# Shaping a minibinder for an ArsR/SmtB family regulator

The starting design is a helical minibinder of 87 residues that lies against the helices of a bacterial metalloregulator, an ArsR/SmtB family transcription factor.

Target: MDTFAALAVPTRRNIAELLARRGQLSATDICERFDVTPSAISQHLKVLLDARLVTVERRAQQRIYELNPEAIHELADWAAQMSRRFDRMEDVMKQQQEDT

Starting design: SLRNRLLAQALRLLSAFDDAAEEFRQKAGEEVFQTAKKVIGADTEEGSKAFLKSLTPKQRKEFEKFNKKGAKLLAKLVKKLEEVFAA

Folding the sequences together gives this model.
């Protein structure tokens, strides 16, 4: 699950949340919101880009970042699968208690 | 916008799920955590039963807590993402 492992780091989750709220932001816009170096923000954005969680578009002399719509659909599919798996595990635990 | 707010809420639910998983990892240990990931991913009754039998009482209690909390958070996440797509 490389895509959502990238969101296990709090700063990257917070960047994703910011993009969700604002839509499209430059790297500069993102840097202004976090108490870390621009180099660190750049590296976080590279990880999100490589994981296909964000897309980047060059507009003039800026790079504009946005959440990848396909990643949101993939998150929904993942969440539905995981919800069913956690429910099945709970059923197994209940069955095991009854088999005591 | 409404859609943007709903998506941010969905990402907060994902973050809460990740925090619950991290708490389980910290309390049960890395090896048990990685085994749980494999077993949940494989999603078989036999693998799940074997995993549960392999746990100490303490590890079992921590896993039950995690699974219950995770199930609730994932259900909320699914519902929230449906709202995002409807918006």
């Amino acid at each position: 699950m490389d895509t959502f492992a990238a969101l296990a780091v709090p700063t990257r989750r917070n960047i994703a949340e910011l993009l969700a709220r604002r839509g499209q932001l430059s790297a500069t816009d993102i840097c202004e919101r976090f108490d870390v170096t621009p180099s660190a923000i750049s590296q976080h954005l590279k990880v999100l880009l490589d994981a296909r969680l964000v897309t980047v578009e060059r507009r003039a002399q800026q790079r504009i970042y946005e959440l990848n719509p396909e990643a949101i659909h993939e998150l929904a599919d993942w969440a539905a699968q995981m919800s069913r798996r956690f429910d099945r595990m709970e059923d197994v635990m209940k069955q095991q208690q009854e088999d005591t | 916008s409404l859609r943007n707010r709903l998506l941010a809420q969905a990402l907060r639910l994902l973050s809460a799920f990740d925090d619950a998983a991290e708490e389980f990892r910290q309390k049960a240990g890395e090896e048990v955590f990685q085994t749980a990931k494999k077993v949940i991913g494989a999603d078989t009754e036999e693998g799940s039963k074997a995993f549960l039998k392999s746990l100490t009482p303490k590890q079992r209690k921590e896993f039950e807590k995690f699974n219950k909390k995770g199930a609730k958070l994932l259900a909320k996440l699914v519902k929230k993402l449906e709202e995002v797509f409807a918006a």

Binder helix 1 lies along target R13 to R21 and reaches target W78. Helix 4 follows the target from I72 to Q96, while helices 2 and 3 meet it between R85 and Q96.

All structures and binding outcomes here are computed, with none measured in a laboratory. Each candidate is compared with the incumbent, the best design so far. Target residues are marked as such, and all others are the binder's.

## Around target R85 and F86

Problem: G41, in helix 2, only grazes target R85. Choose one predicted label for G41S: beneficial, detrimental, or neutral.

Solution: Neutral. S41 makes a backbone hydrogen bond to target R85, apparently too little to matter. The starting design remains the incumbent.

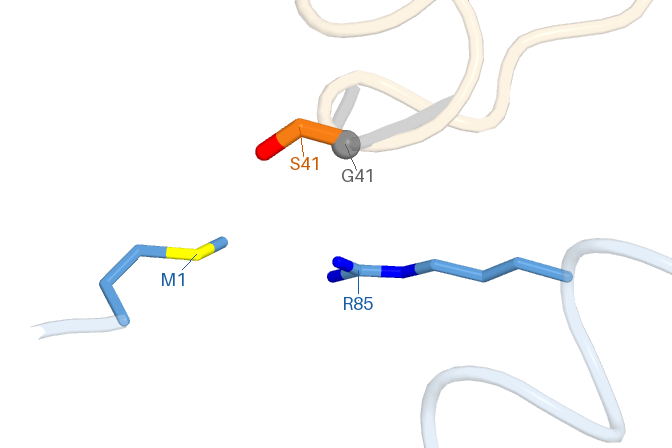
G41S beside target R85, with the old side chain gray, the new one orange and target residues blue. Throughout, dashed lines are the polar contacts of just the one model drawn; the text follows the consensus of the predictions, so the two can differ.

Problem: I40, in helix 2, rests on target R85 and F86. N67, in helix 4, touches target F86, M89 and M93 and hydrogen-bonds to that phenylalanine's backbone. Is I40F+N67L expected to be affinity-enhancing or affinity-reducing?

Solution: Expected to be neither, so the pair is dropped. F40 adds target M89, L67 adds target E90, and A71 meets target F86. The extra packing may offset the hydrogen bond that leucine loses.

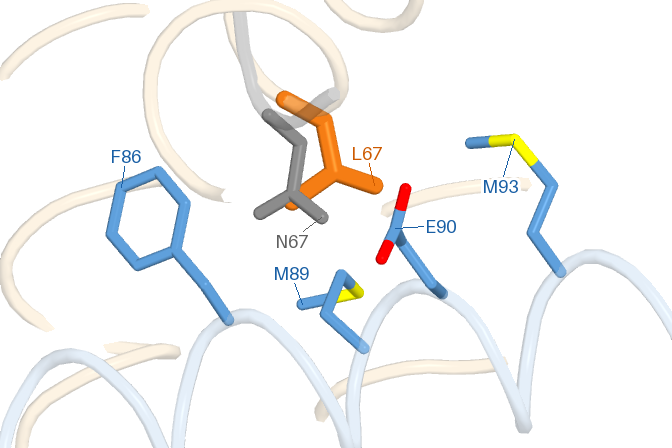
N67L with target F86, M89, E90 and M93.

Problem: How would N67Y, replacing that same hydrogen-bonding asparagine, change the binder's modelled engagement with the target?

Solution: It leaves predicted engagement about the same and is not kept. Y67 reaches target E90 and A71 meets target F86, but position 67 loses its hydrogen bond and target M89, and F63 leaves target M93. Gains and losses plausibly cancel.

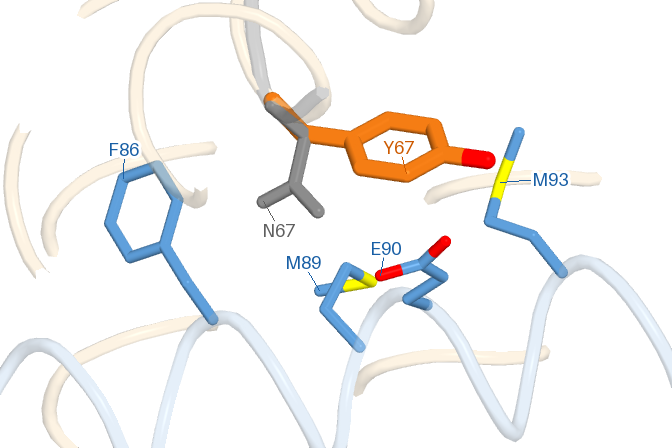
N67Y with target F86, M89, E90 and M93.

## From target R13 to the patch around target L75

Problem: D18, in helix 1, barely reaches target L7, A8 and R13. L77, in helix 4, rests on target A79. Is the D18M+L77M variant predicted to bind more strongly?

Solution: Yes, it is predicted to bind more strongly and becomes the incumbent. M18 lies against target R13, while M77 spans target W78 and A79. Flexible, nonpolar methionines probably fill these spaces better, though neither change can be credited alone.

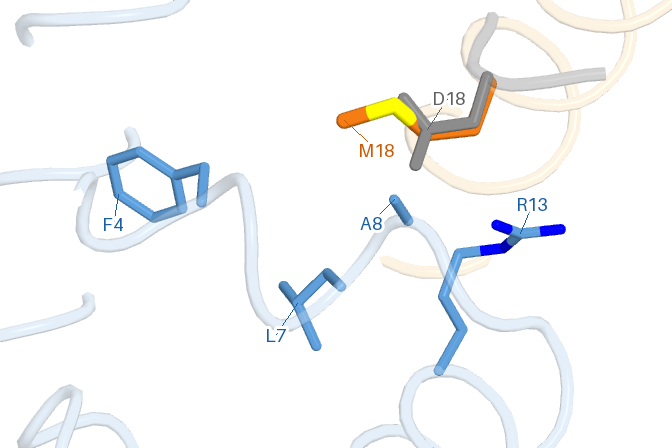
D18M with target F4, L7, A8 and R13.

Problem: L81, in helix 4, contacts target L75 and A76. Choose one predicted label for L81F: beneficial, detrimental, or neutral.

Solution: Beneficial, and the change is carried forward. F81 keeps those partners and adds target I72 and A79, although M77 loses target W78. The larger ring likely covers this nonpolar patch more fully.

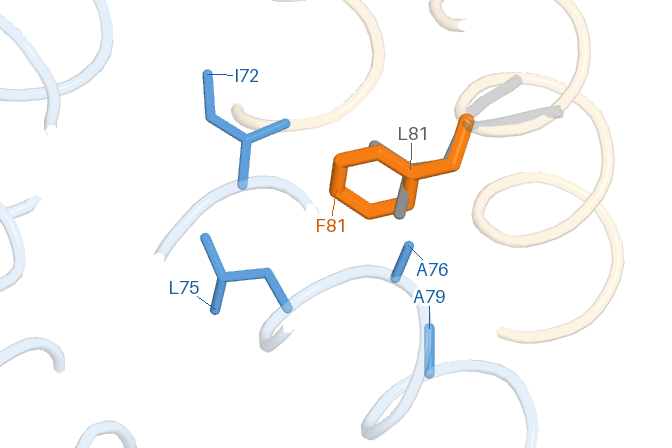
L81F with target I72, L75, A76 and A79.

Problem: L11, in helix 1, sits on target A16. E45, in helix 3, skims target V92 and Q95. Is L11F+E45K expected to be affinity-enhancing or affinity-reducing?

Solution: Expected to be neither, and the incumbent stands. F11 adds target E17, A20, L67 and L75, and K45 hydrogen-bonds to target Q95. The contacts do not explain the lack of gain.

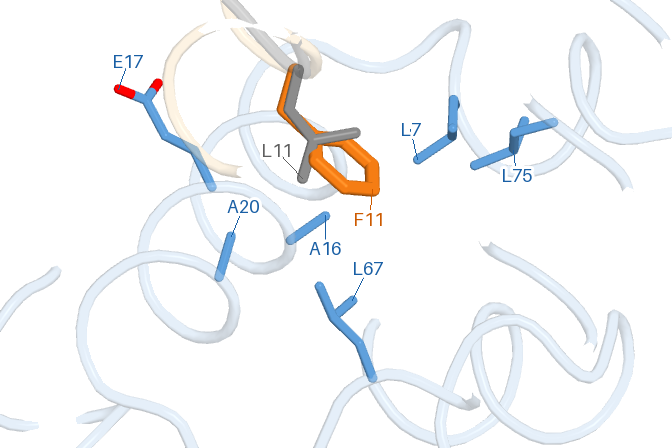
L11F with target A16, E17, A20, L67 and L75.

## Along the target helix from A79 to M93

Problem: I40 leans on target R85 and F86. How would I40V change modelled engagement?

Solution: Predicted engagement is essentially unchanged, so I40 stays. Valine keeps both partners, suggesting that isoleucine's extra carbon contributes little.

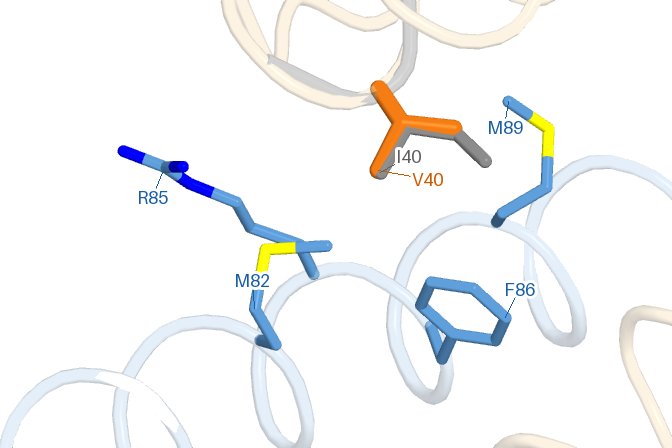
I40V with target M82, R85, F86 and M89.

Problem: V78, in helix 4, touches target A79 and A80. Is the V78T variant predicted to bind more strongly?

Solution: No, it appears comparable and is set aside. Threonine still touches target A80 and hydrogen-bonds to its backbone, but loses target A79, perhaps an even trade.

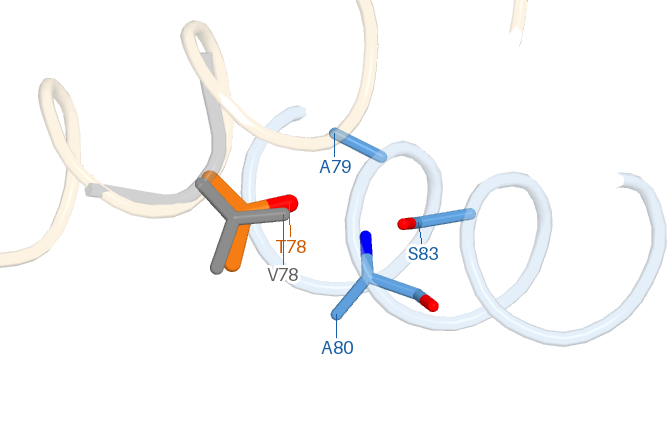
V78T with target A79, A80 and S83.

Problem: A71, in helix 4, has only marginal contact with target F86 and D87. Choose one predicted label for A71S: beneficial, detrimental, or neutral.

Solution: Neutral, so A71 stays. Serine hydrogen-bonds to target D87, while N67 loses its packing against target F86. The new bond may do little more than replace one to water.

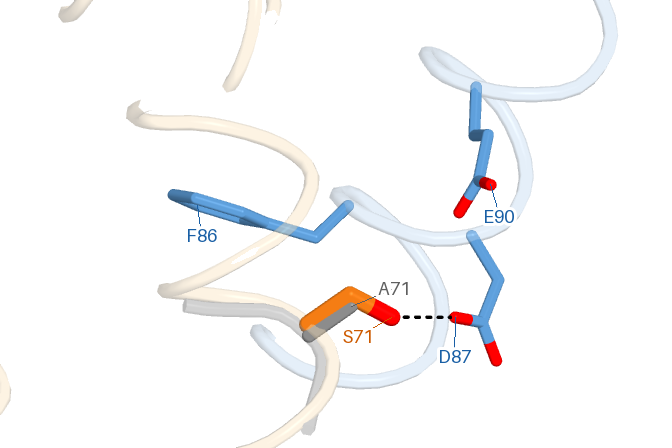
A71S with target F86, D87 and E90.

Problem: D43, in a loop, touches target R85 and forms a salt bridge with target R88. Is D43E expected to be affinity-enhancing or affinity-reducing?

Solution: Expected to be neither, so D43 stays. The longer glutamate pairs with target R85 instead, probably exchanging one salt bridge for an equivalent.

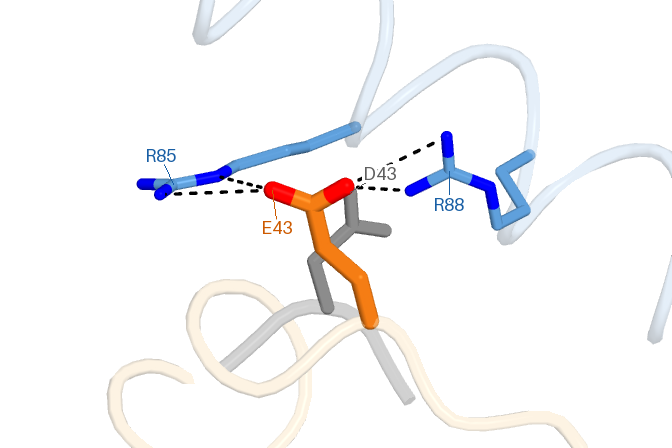
D43E with target R85 and R88.

Problem: N67 still bonds to the backbone of target F86 and touches target F86, M89 and M93. How would N67H change modelled engagement?

Solution: It leaves predicted engagement much as it was and is dropped. Histidine preserves these contacts and adds target E90, while D43 settles against target R88 and A71 against target F86. These additions seem to count for little.

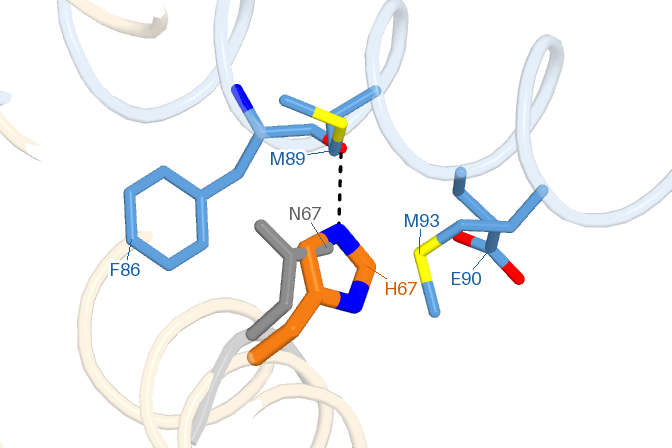
N67H with target F86, M89, E90 and M93.

## Around target W78 and F86

Problem: L14, in helix 1, contacts target W78. L74, in helix 4, sits among target W78, M82, S83 and F86. Is the L14F+L74K variant predicted to bind more strongly?

Solution: No, it is predicted to bind more weakly and is discarded. F14 adds target F4, L7, R13 and L75, and D43, A71 and M77 gain packing. However, K74 loses target F86, and N67 loses its hydrogen bond. Placing lysine's charge in a largely nonpolar pocket is a likely cost, but crowding by F14 cannot be excluded.

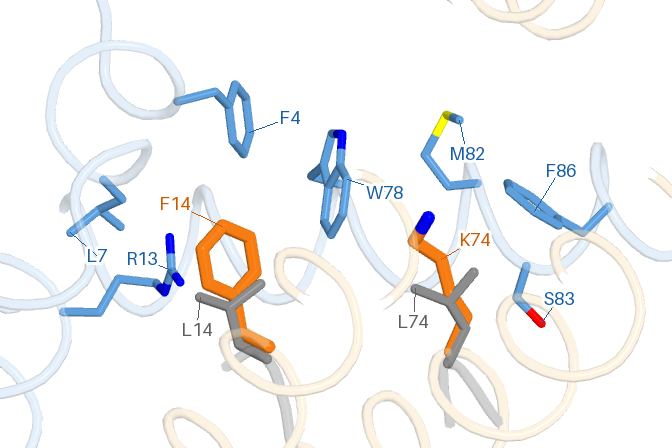
L14F+L74K with target F4, L7, R13, W78, M82, S83 and F86.

Problem: F66, in helix 4, rests against target F86. Choose one predicted label for F66Y: beneficial, detrimental, or neutral.

Solution: Neutral, so F66 stays. Tyrosine keeps the aromatic contact, and D43 gains packing with target R88. The ring presumably does the same job with or without a hydroxyl.

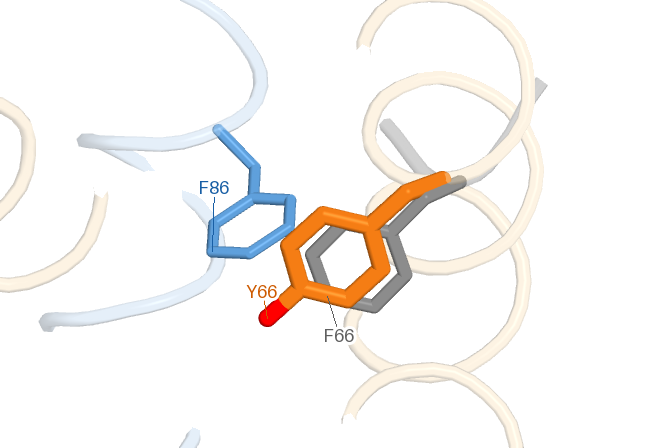
F66Y with target F86.

Problem: N67 retains its hydrogen bond and its contacts with target F86, M89 and M93. On an incumbent now carrying D18M+L77M+L81F, is N67Y expected to be affinity-enhancing or affinity-reducing?

Solution: Expected to be neither, so N67 stays. This time tyrosine keeps all those contacts and adds target E90, while A71 meets target F86. The lost bond therefore seems insufficient to explain the earlier ties; extra bulk here may simply offer little.

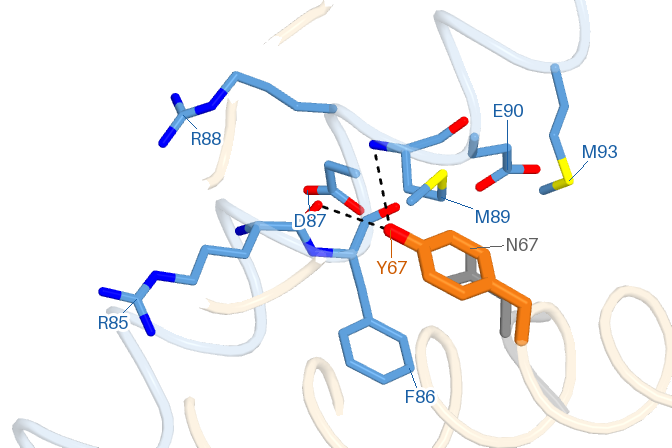
N67Y with target residues including F86, M89, E90 and M93.

Problem: A75, in helix 4, just brushes target S83. How would A75L change modelled engagement?

Solution: It leaves predicted engagement about level, and the incumbent stands. Leucine also scarcely reaches target S83, and F81 loses target A79. The position probably lies too far out for added bulk to help.

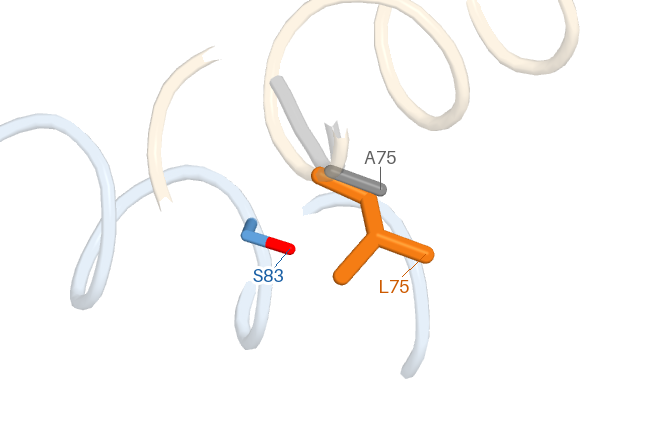
A75L with target S83.

## Helix 1 beside target R13

Problem: S15, in helix 1, hydrogen-bonds to target R13. Is the S15F variant predicted to bind more strongly?

Solution: Yes, it is predicted to bind more strongly and becomes the incumbent. F15 gives up the bond and lies against target L7 and R13. L14 gains target F4 and L75, and M77 regains target W78, while M18 loses target R13 and F81 loses target A79. Covering nonpolar surface here is probably worth more than serine's polar contact.

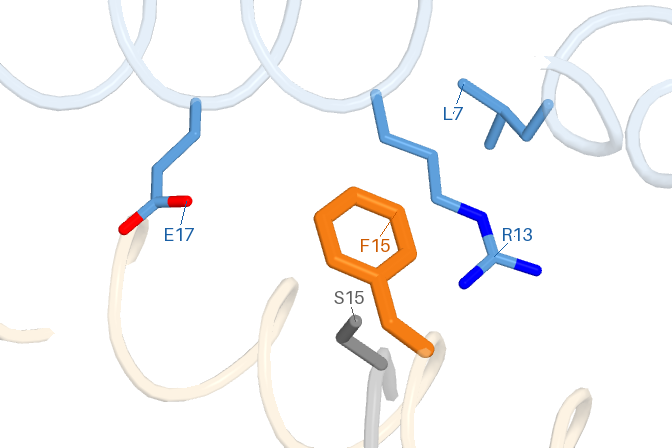
S15F with target L7, R13 and E17.

## The whole interface

The best design carries S15F+D18M+L77M+L81F. It is predicted to bind far better than the starting design, and its interface is modelled with confidence.

Final design: SLRNRLLAQALRLLFAFMDAAEEFRQKAGEEVFQTAKKVIGADTEEGSKAFLKSLTPKQRKEFEKFNKKGAKLLAKMVKKFEEVFAA

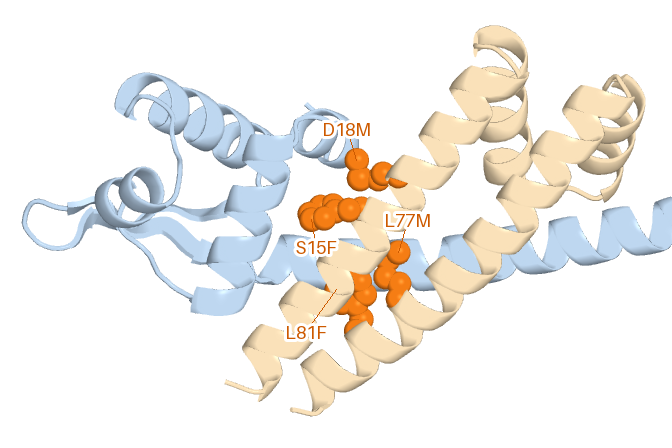
The final complex, with the target pale blue, the binder pale orange and side chains that differ from the start as orange spheres.

The predictions favor large nonpolar side chains on two target patches. In helix 1, L14, F15 and M18 together cover target F4, L7 and R13. In helix 4, M77, F81 and F85 cover the target from I72 to A79. Phenylalanine helps on its own at both 15 and 81, whereas the methionines are supported only as a pair.

Around target F86, the binder's F17, I40, F66 and L74 supply nonpolar packing, which L52 and F63 extend over target M89 and M93. Salt bridges join R12, D19 and D43 to target E17, R13 and R88, respectively. Positions 40 and 67 tolerate several side chains without predicted gain.

The predictions give no reward for new hydrogen bonds at 41, 71 or 78, or for bulk at 75. They disfavor L14F+L74K, so the cautious choice is to keep both leucines and avoid a charge between target W78 and F86.